Client: A phenylalanine on one of the target's helices meets both helices of my 64-residue minibinder. The target is a nucleotidyltransferase domain-containing protein from Eubacteriales, or possibly one domain of it.

Target sequence: MHSNKLVGDGKLDPLLEELKNELQKVYGSHLRSIILFGSYARGDYDPESDIDIMVLVDLDDAGQRQFSNALVEKVADIFIKYGVLISVIDSNYKDFNSRASYVPFYKNVIREGVVVYAV

Starting binder: GRPGETRAERRARLAELREQAIVIGQQANQLQEELERALDKNAALLASLWYKAQMKPILKQVNE

Predicted structure:
């Protein structure tokens, strides 16, 4: 997983910074990391590409559902503001790491992911 | 922008598109819960793919 990589030649920095701030408001101290994956992380994006985000949280499924409506509203706000589709997937931090070796999707996120935020 | 659209009309259009985005996001959450009961390993990915498919036409309208 990559750190300090410029994404979209830095053009996404305002969006990613705002997304980070909004996710911190949603999850508070439960927020562990934010990982960009997909075409922007790989570098093969185009102007219509979506932004794929994995959020790792210190919450089980039930805990994640308590925040899901707030997450939807914040993502919609950024979507309208920037005119770019953002897909956010939250996952339990421990579950993600324990399954990364055999769940193909999680393996892809780790292989190509760019860390936007981590604690 | 749409031809002939005033600033007020654009604001109203974007507000409605925001509400549609929220509804679709809530439906994706419901889909994920249903898939977690049935499958559990790929539920978030499947819900995200459904969500992206629903959002693409709305994105086009936002960027008109």
């Amino acid at each position: 997983m990559h750190s300090n990589k410029l994404v979209g030649d830095g053009k996404l920095d305002p969006l990613l910074e705002e997304l980070k701030n909004e996710l911190q408001k949603v999850y508070g101290s439960h927020l562990r990391s934010i990982i960009l994956f997909g075409s922007y992380a790989r570098g093969d994006y185009d102007p219509e590409s979506d932004i794929d985000i994995m959020v790792l949280v210190d919450l089980d499924d039930a805990g994640q559902r308590q925040f899901s409506n707030a997450l939807v509203e914040k993502v919609a706000d950024i979507f309208i503001k920037y005119g770019v589709l953002i897909s956010v997937i939250d996952s339990n931090y421990k579950d993600f790491n324990s399954r990364a070796s055999y769940v193909p999707f999680y393996k892809n996120v780790i292989r190509e992911g760019v860390v936007v935020y981590a604690v | 922008g749409r031809p002939g659209e005033t600033r007020a009309e654009r604001r109203a259009r974007l507000a409605e598109l925001r509400e549609q985005a929220i509804v679709i996001g809530q439906q994706a959450n419901q889909l994920q819960e249903e898939l977690e009961r049935a499958l559990d390993k790929n539920a978030a990915l499947l819900a995200s793919l459904w969500y992206k498919a629903q959002m693409k036409p709305i994105l086009k309208q936002v960027n008109e």

Consultant: That is the target's Phe79, surrounded by the binder's Ala21, Met55, Ile58, Leu59 and Val62. All the structures and binding effects we discuss are predicted by computation, and none is measured.

Client: The first trial puts leucine in place of Ile22, which rests against the target's Val72 from the binder's first helix. What happens?

Consultant: It is predicted to be deleterious, and the variant has no reliable pose. Leucine is just as hydrophobic but branches farther from the backbone, so shape may matter here. The starting design stays.

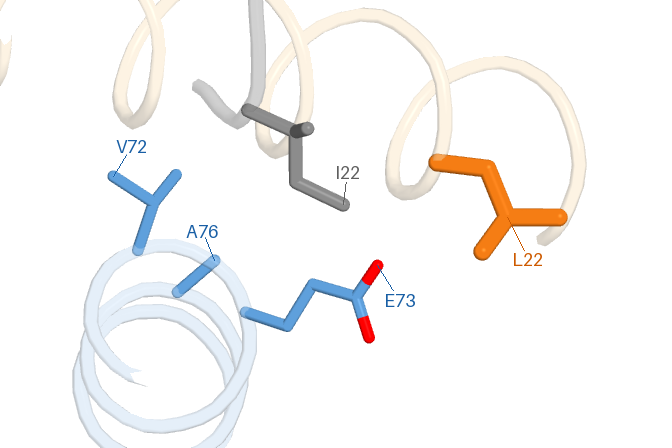
Leucine in place of Ile22, overlaid on the earlier pose near the target's Val72, Glu73 and Ala76, with the old side chain gray, the new one orange and target residues blue. Only one of the repeated predictions is pictured each time, with dashes for its possible hydrogen bonds; the text follows the consensus of the predictions, so the two can differ.

Client: What about arginine in place of Gln32, a first-helix residue with no lasting target contact?

Consultant: That is a predicted gain. Arg32 forms a salt bridge with the target's Asp90 and a hydrogen bond to its backbone. Elsewhere, the binder's Ile22 adds packing against Glu73 and Ala76, while its Glu36 loses a salt bridge to Arg65. Either the new pairing or the closer fit along the helix could be responsible. This becomes the best design so far.

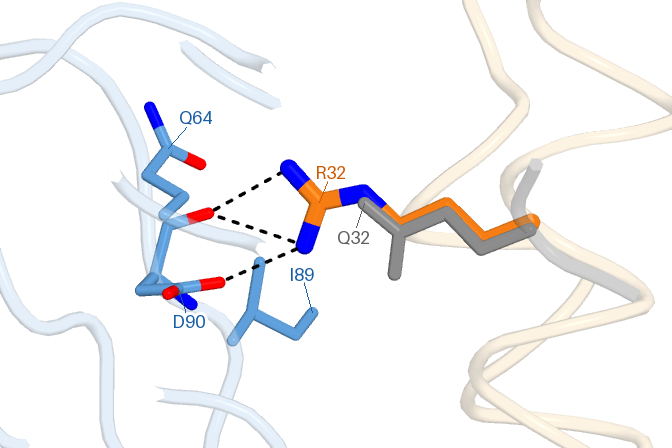
Arginine in place of Gln32, with the target's Gln64, Ile89 and Asp90.

Client: Next is alanine in place of Arg18. That first-helix arginine makes a salt bridge with the target's Asp77 and lies against Ile80.

Consultant: The result is a large predicted loss, with no dependable pose. A methyl group can neither pair with aspartate nor offer much hydrocarbon surface to isoleucine, so both roles probably disappear together. Arg18 stays.

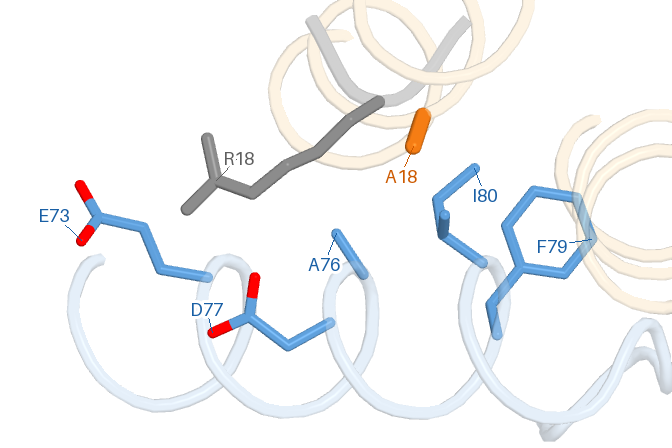
Alanine in place of Arg18, overlaid on the earlier pose near the target's Glu73, Ala76, Asp77, Phe79 and Ile80.

Client: At the end of the second helix, Asn63 touches the target's Gly83 and hydrogen-bonds to its backbone. How does methionine fare there?

Consultant: Methionine is predicted to be deleterious, and its variant cannot be placed with confidence. Perhaps a long, flexible side chain sits poorly against this bit of backbone, but without a trustworthy pose that is a guess. The asparagine remains.

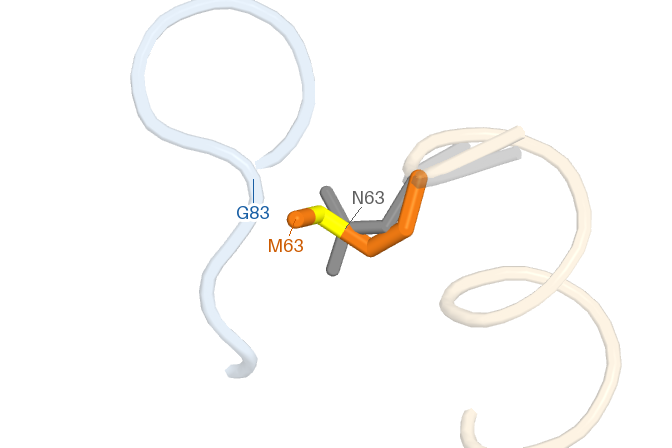
Methionine in place of Asn63, with the target's Gly83.

Client: And aspartate in place of Ile58, which packs against the target's Phe79 from the second helix?

Consultant: A predicted loss, again with an uncertain pose. A carboxylate is costly to strip of water and probably makes a poor neighbor for the aromatic ring within this hydrophobic cluster. Ile58 is kept.

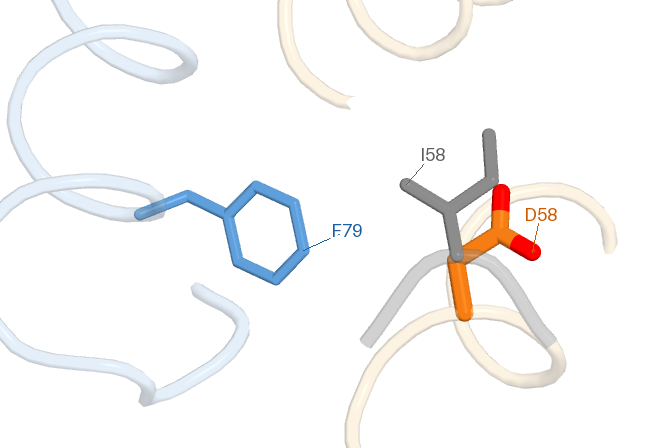
Aspartate in place of Ile58, with the target's Phe79.

Client: In the best design so far, Lys56 on the second helix only grazes the target's Glu48. What does arginine in its place do?

Consultant: It brings a large predicted gain and is carried forward. Arg56 hydrogen-bonds to the backbone of Glu48 and forms a salt bridge with the target's Asp50. Since the charge is unchanged, the likely advantage is the guanidinium group's reach and its extra hydrogen-bond donors, which suit this acidic loop. The binder's Lys41 also picks up Tyr102 and its Ala44 meets Ile89, although Arg32 now lies near the target's similarly charged Arg99.

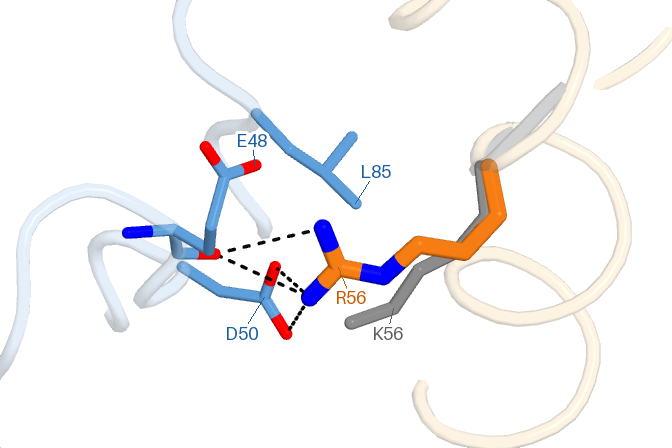
Arginine in place of Lys56, with the target's Glu48, Asp50 and Leu85.

Client: Back on the first helix, Gln26 brushes the target's Asn69 and Val72. Suppose we have phenylalanine in place of Gln26.

Consultant: That is predicted to be strongly deleterious. The ring does pack against both residues, and new hydrogen bonds run from the binder's Asn29 to Ser68 and from its Arg32 to Gln64. However, the binder's Lys41 loses its hold on Tyr102 and Val103. The bulky ring may shift the binder, though the contacts alone do not account for so large a loss. Gln26 stays.

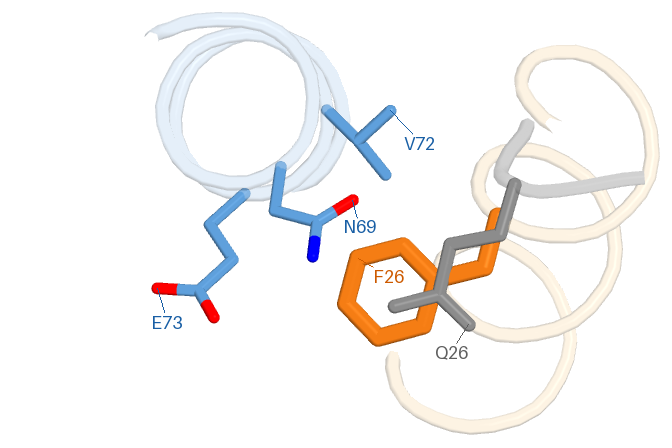
Phenylalanine in place of Gln26, with the target's Asn69, Val72 and Glu73.

Client: Lys41 sits in the loop between the binder's helices, against the target's Tyr102 and Val103. What about proline in place of Lys41?

Consultant: Proline yields a large predicted gain, and joins both new arginines in the best design so far. It makes only glancing contact with the target's Val103 and Tyr106, so packing does not explain the result. Proline restricts the backbone, and I infer that it steadies the turn leading into the second helix.

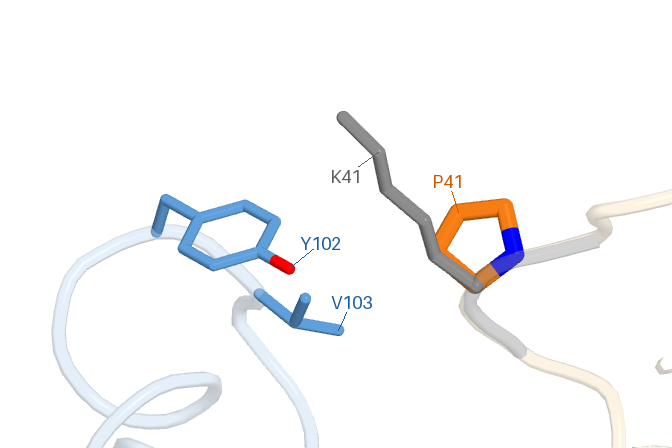
Proline in place of Lys41, with the target's Tyr102 and Val103.

Client: Then comes asparagine in place of Ser48, a second-helix residue that hydrogen-bonds to the target's Ser87 and touches Ile89.

Consultant: The replacement is predicted to be neutral. Asn48 preserves both interactions, while the binder's Ala44 slips away from Ile89. Either small polar side chain seems able to serve this strand of the target. Serine is retained.

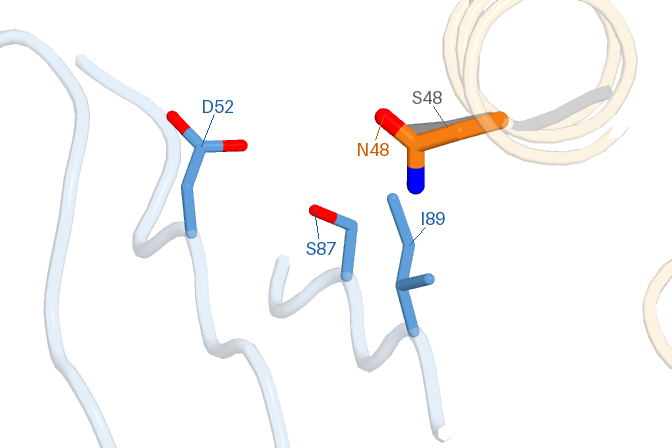
Asparagine in place of Ser48, with the target's Asp52, Ser87 and Ile89.

Client: How about histidine in place of Arg32? The arginine has its salt bridge and backbone hydrogen bond with the target's Asp90, and lies close to Arg99.

Consultant: There is little predicted change. His32 holds no steady contact, but the binder's Glu36 gains a salt bridge to Arg99 and is no longer close to the target's acidic Asp61. Those changes may offset what is lost, and they suggest that the Asp90 pairing is dispensable in this design. Arg32 stays.

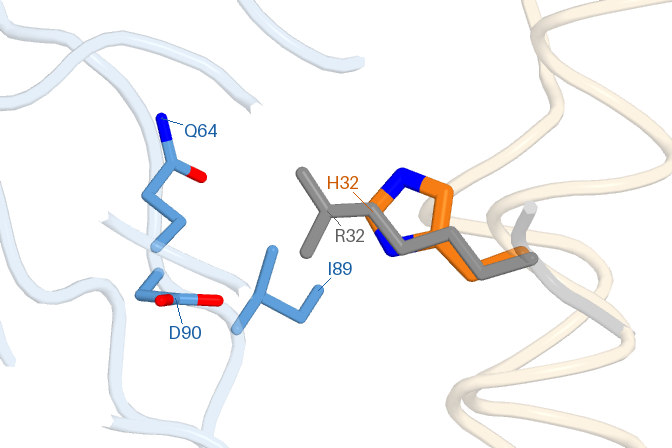
Histidine in place of Arg32, with the target's Gln64, Ile89 and Asp90.

Client: Now leucine in place of Asn63, the residue that packs on the target's Gly83 and bonds to its backbone?

Consultant: Leucine comes out neutral in the predictions. It still lies against Gly83 but cannot make the hydrogen bond, so losing that bond is unlikely to be the whole explanation for methionine's result. Leucine is closer to asparagine in length and branching, which suggests that shape counts for more. Asn63 is kept.

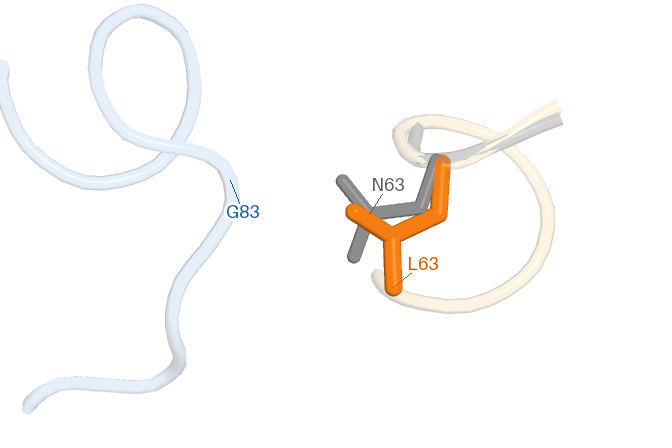
Leucine in place of Asn63, with the target's Gly83.

Client: Glu33, on the first helix, leans on the target's Arg65. What follows from lysine in place of Glu33?

Consultant: Neither a predicted gain nor a loss. Lys33 still packs against Arg65, despite bringing two positive charges together. The glutamate has no salt bridge to give up, and water may screen the repulsion. The best design so far is unchanged.

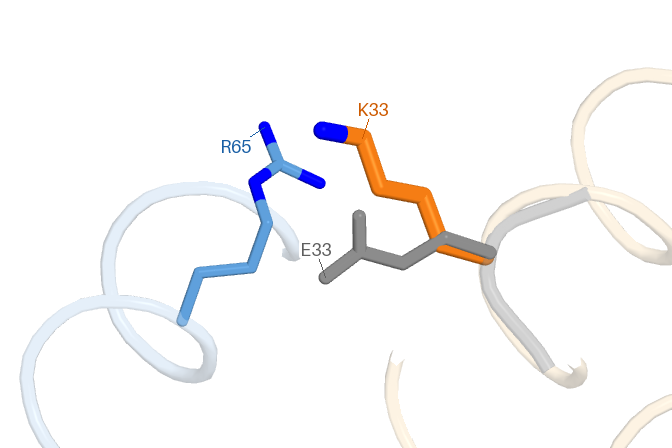
Lysine in place of Glu33, with the target's Arg65.

Client: And glycine in place of Glu33, that same neighbor of Arg65?

Consultant: This too is predicted to be neutral, although Gly33 has no persistent contact with the target. With both charge reversal and side-chain removal tolerated, the position appears to contribute little. Glu33 remains.

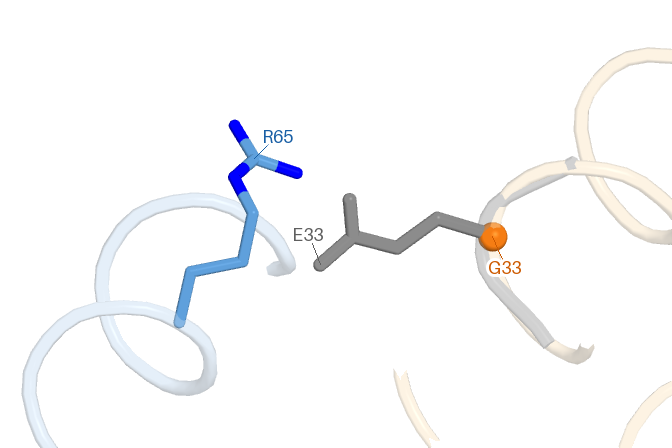
Glycine in place of Glu33, with the target's Arg65.

Client: Early in the second helix, Leu45 packs against the target's Phe105. What does phenylalanine in place of Leu45 give?

Consultant: Predicted binding is about the same. Phe45 keeps that contact, but the binder's Ala44 leaves Ile89, its Ser48 loses the hydrogen bond to Ser87, and its Arg32 is no longer near Arg99. The larger ring seems to be accommodated at some cost to its neighbors, with no net benefit. Leucine stays.

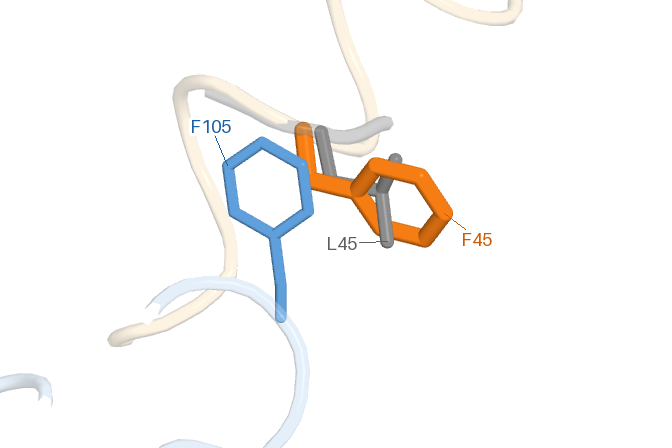
Phenylalanine in place of Leu45, with the target's Phe105.

Client: What of asparagine in place of Pro41, the loop residue that lightly touches the target's Val103 and Tyr106?

Consultant: It is predicted to be deleterious. Asn41 packs against Val103, but the binder's Arg56 loses its salt bridge with Asp50, and its Arg32 moves away from Arg99. Lysine and asparagine both touch the target more than proline does, yet both fare worse, which fits the idea that loop rigidity matters here. Pro41 is retained.

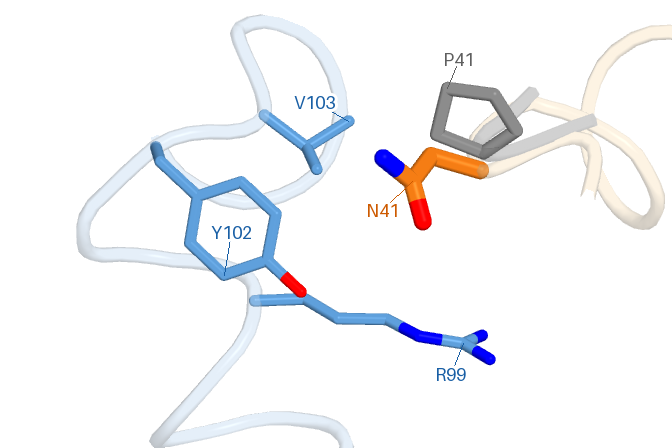
Asparagine in place of Pro41, with the target's Arg99, Tyr102 and Val103.

Client: Lys52, on the second helix, forms salt bridges with the target's Asp50 and Asp52 and packs against Asp50, Leu85 and Ser87. What happens with aspartate in place of Lys52?

Consultant: The reversal is predicted to be neutral. The new aspartate keeps the Leu85 contact but sits near both of the target's aspartates, where repulsion would be expected. The contacts do not explain this tolerance. Lys52 stays.

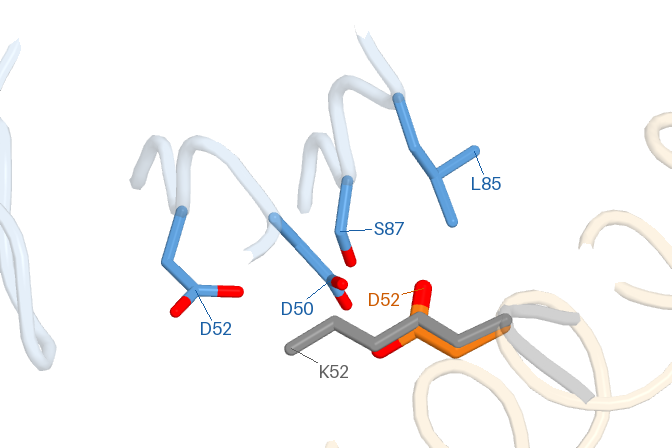
Aspartate in place of Lys52, with the target's Asp50, Asp52, Leu85 and Ser87.

Client: Which design is best overall, then?

Consultant: The one carrying Arg32, Pro41 and Arg56. It shows a large predicted gain over the start, and its interface is modelled with confidence.

Final binder: GRPGETRAERRARLAELREQAIVIGQQANQLREELERALDPNAALLASLWYKAQMRPILKQVNE

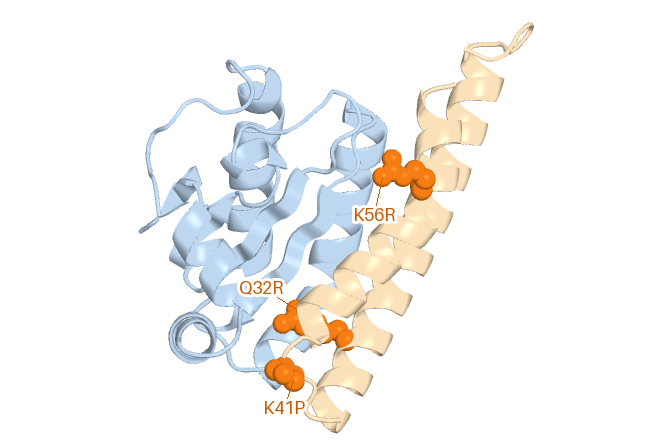
The final complex, with the target pale blue, the binder pale orange and the side chains that differ from the start as orange spheres.

Client: So what does this target want from a binder?

Consultant: The predictions favor a hydrophobic cluster around the target's Phe79, including the binder's Ile58, with isoleucine at binder position 22 against Val72, Glu73 and Ala76. They favor arginine at 18 for the target's Asp77 and Ile80, arginine at 56 for the loop bearing Asp50, and proline at 41 between the helices. Arginine at 32 improves on glutamine, though histidine does about as well in the later design.

There is more freedom elsewhere on the binder. Position 45 accepts leucine or phenylalanine, 48 serine or asparagine, and 63 asparagine or leucine, while 33 and 52 tolerate charge reversal. The predictions argue against shortening Arg18, putting an acid beside the target's Phe79, placing a bulky ring at 26 or giving up Pro41. They also disfavor leucine at 22 and methionine at 63, though the poses behind those two warnings, like those for positions 18 and 58, are uncertain.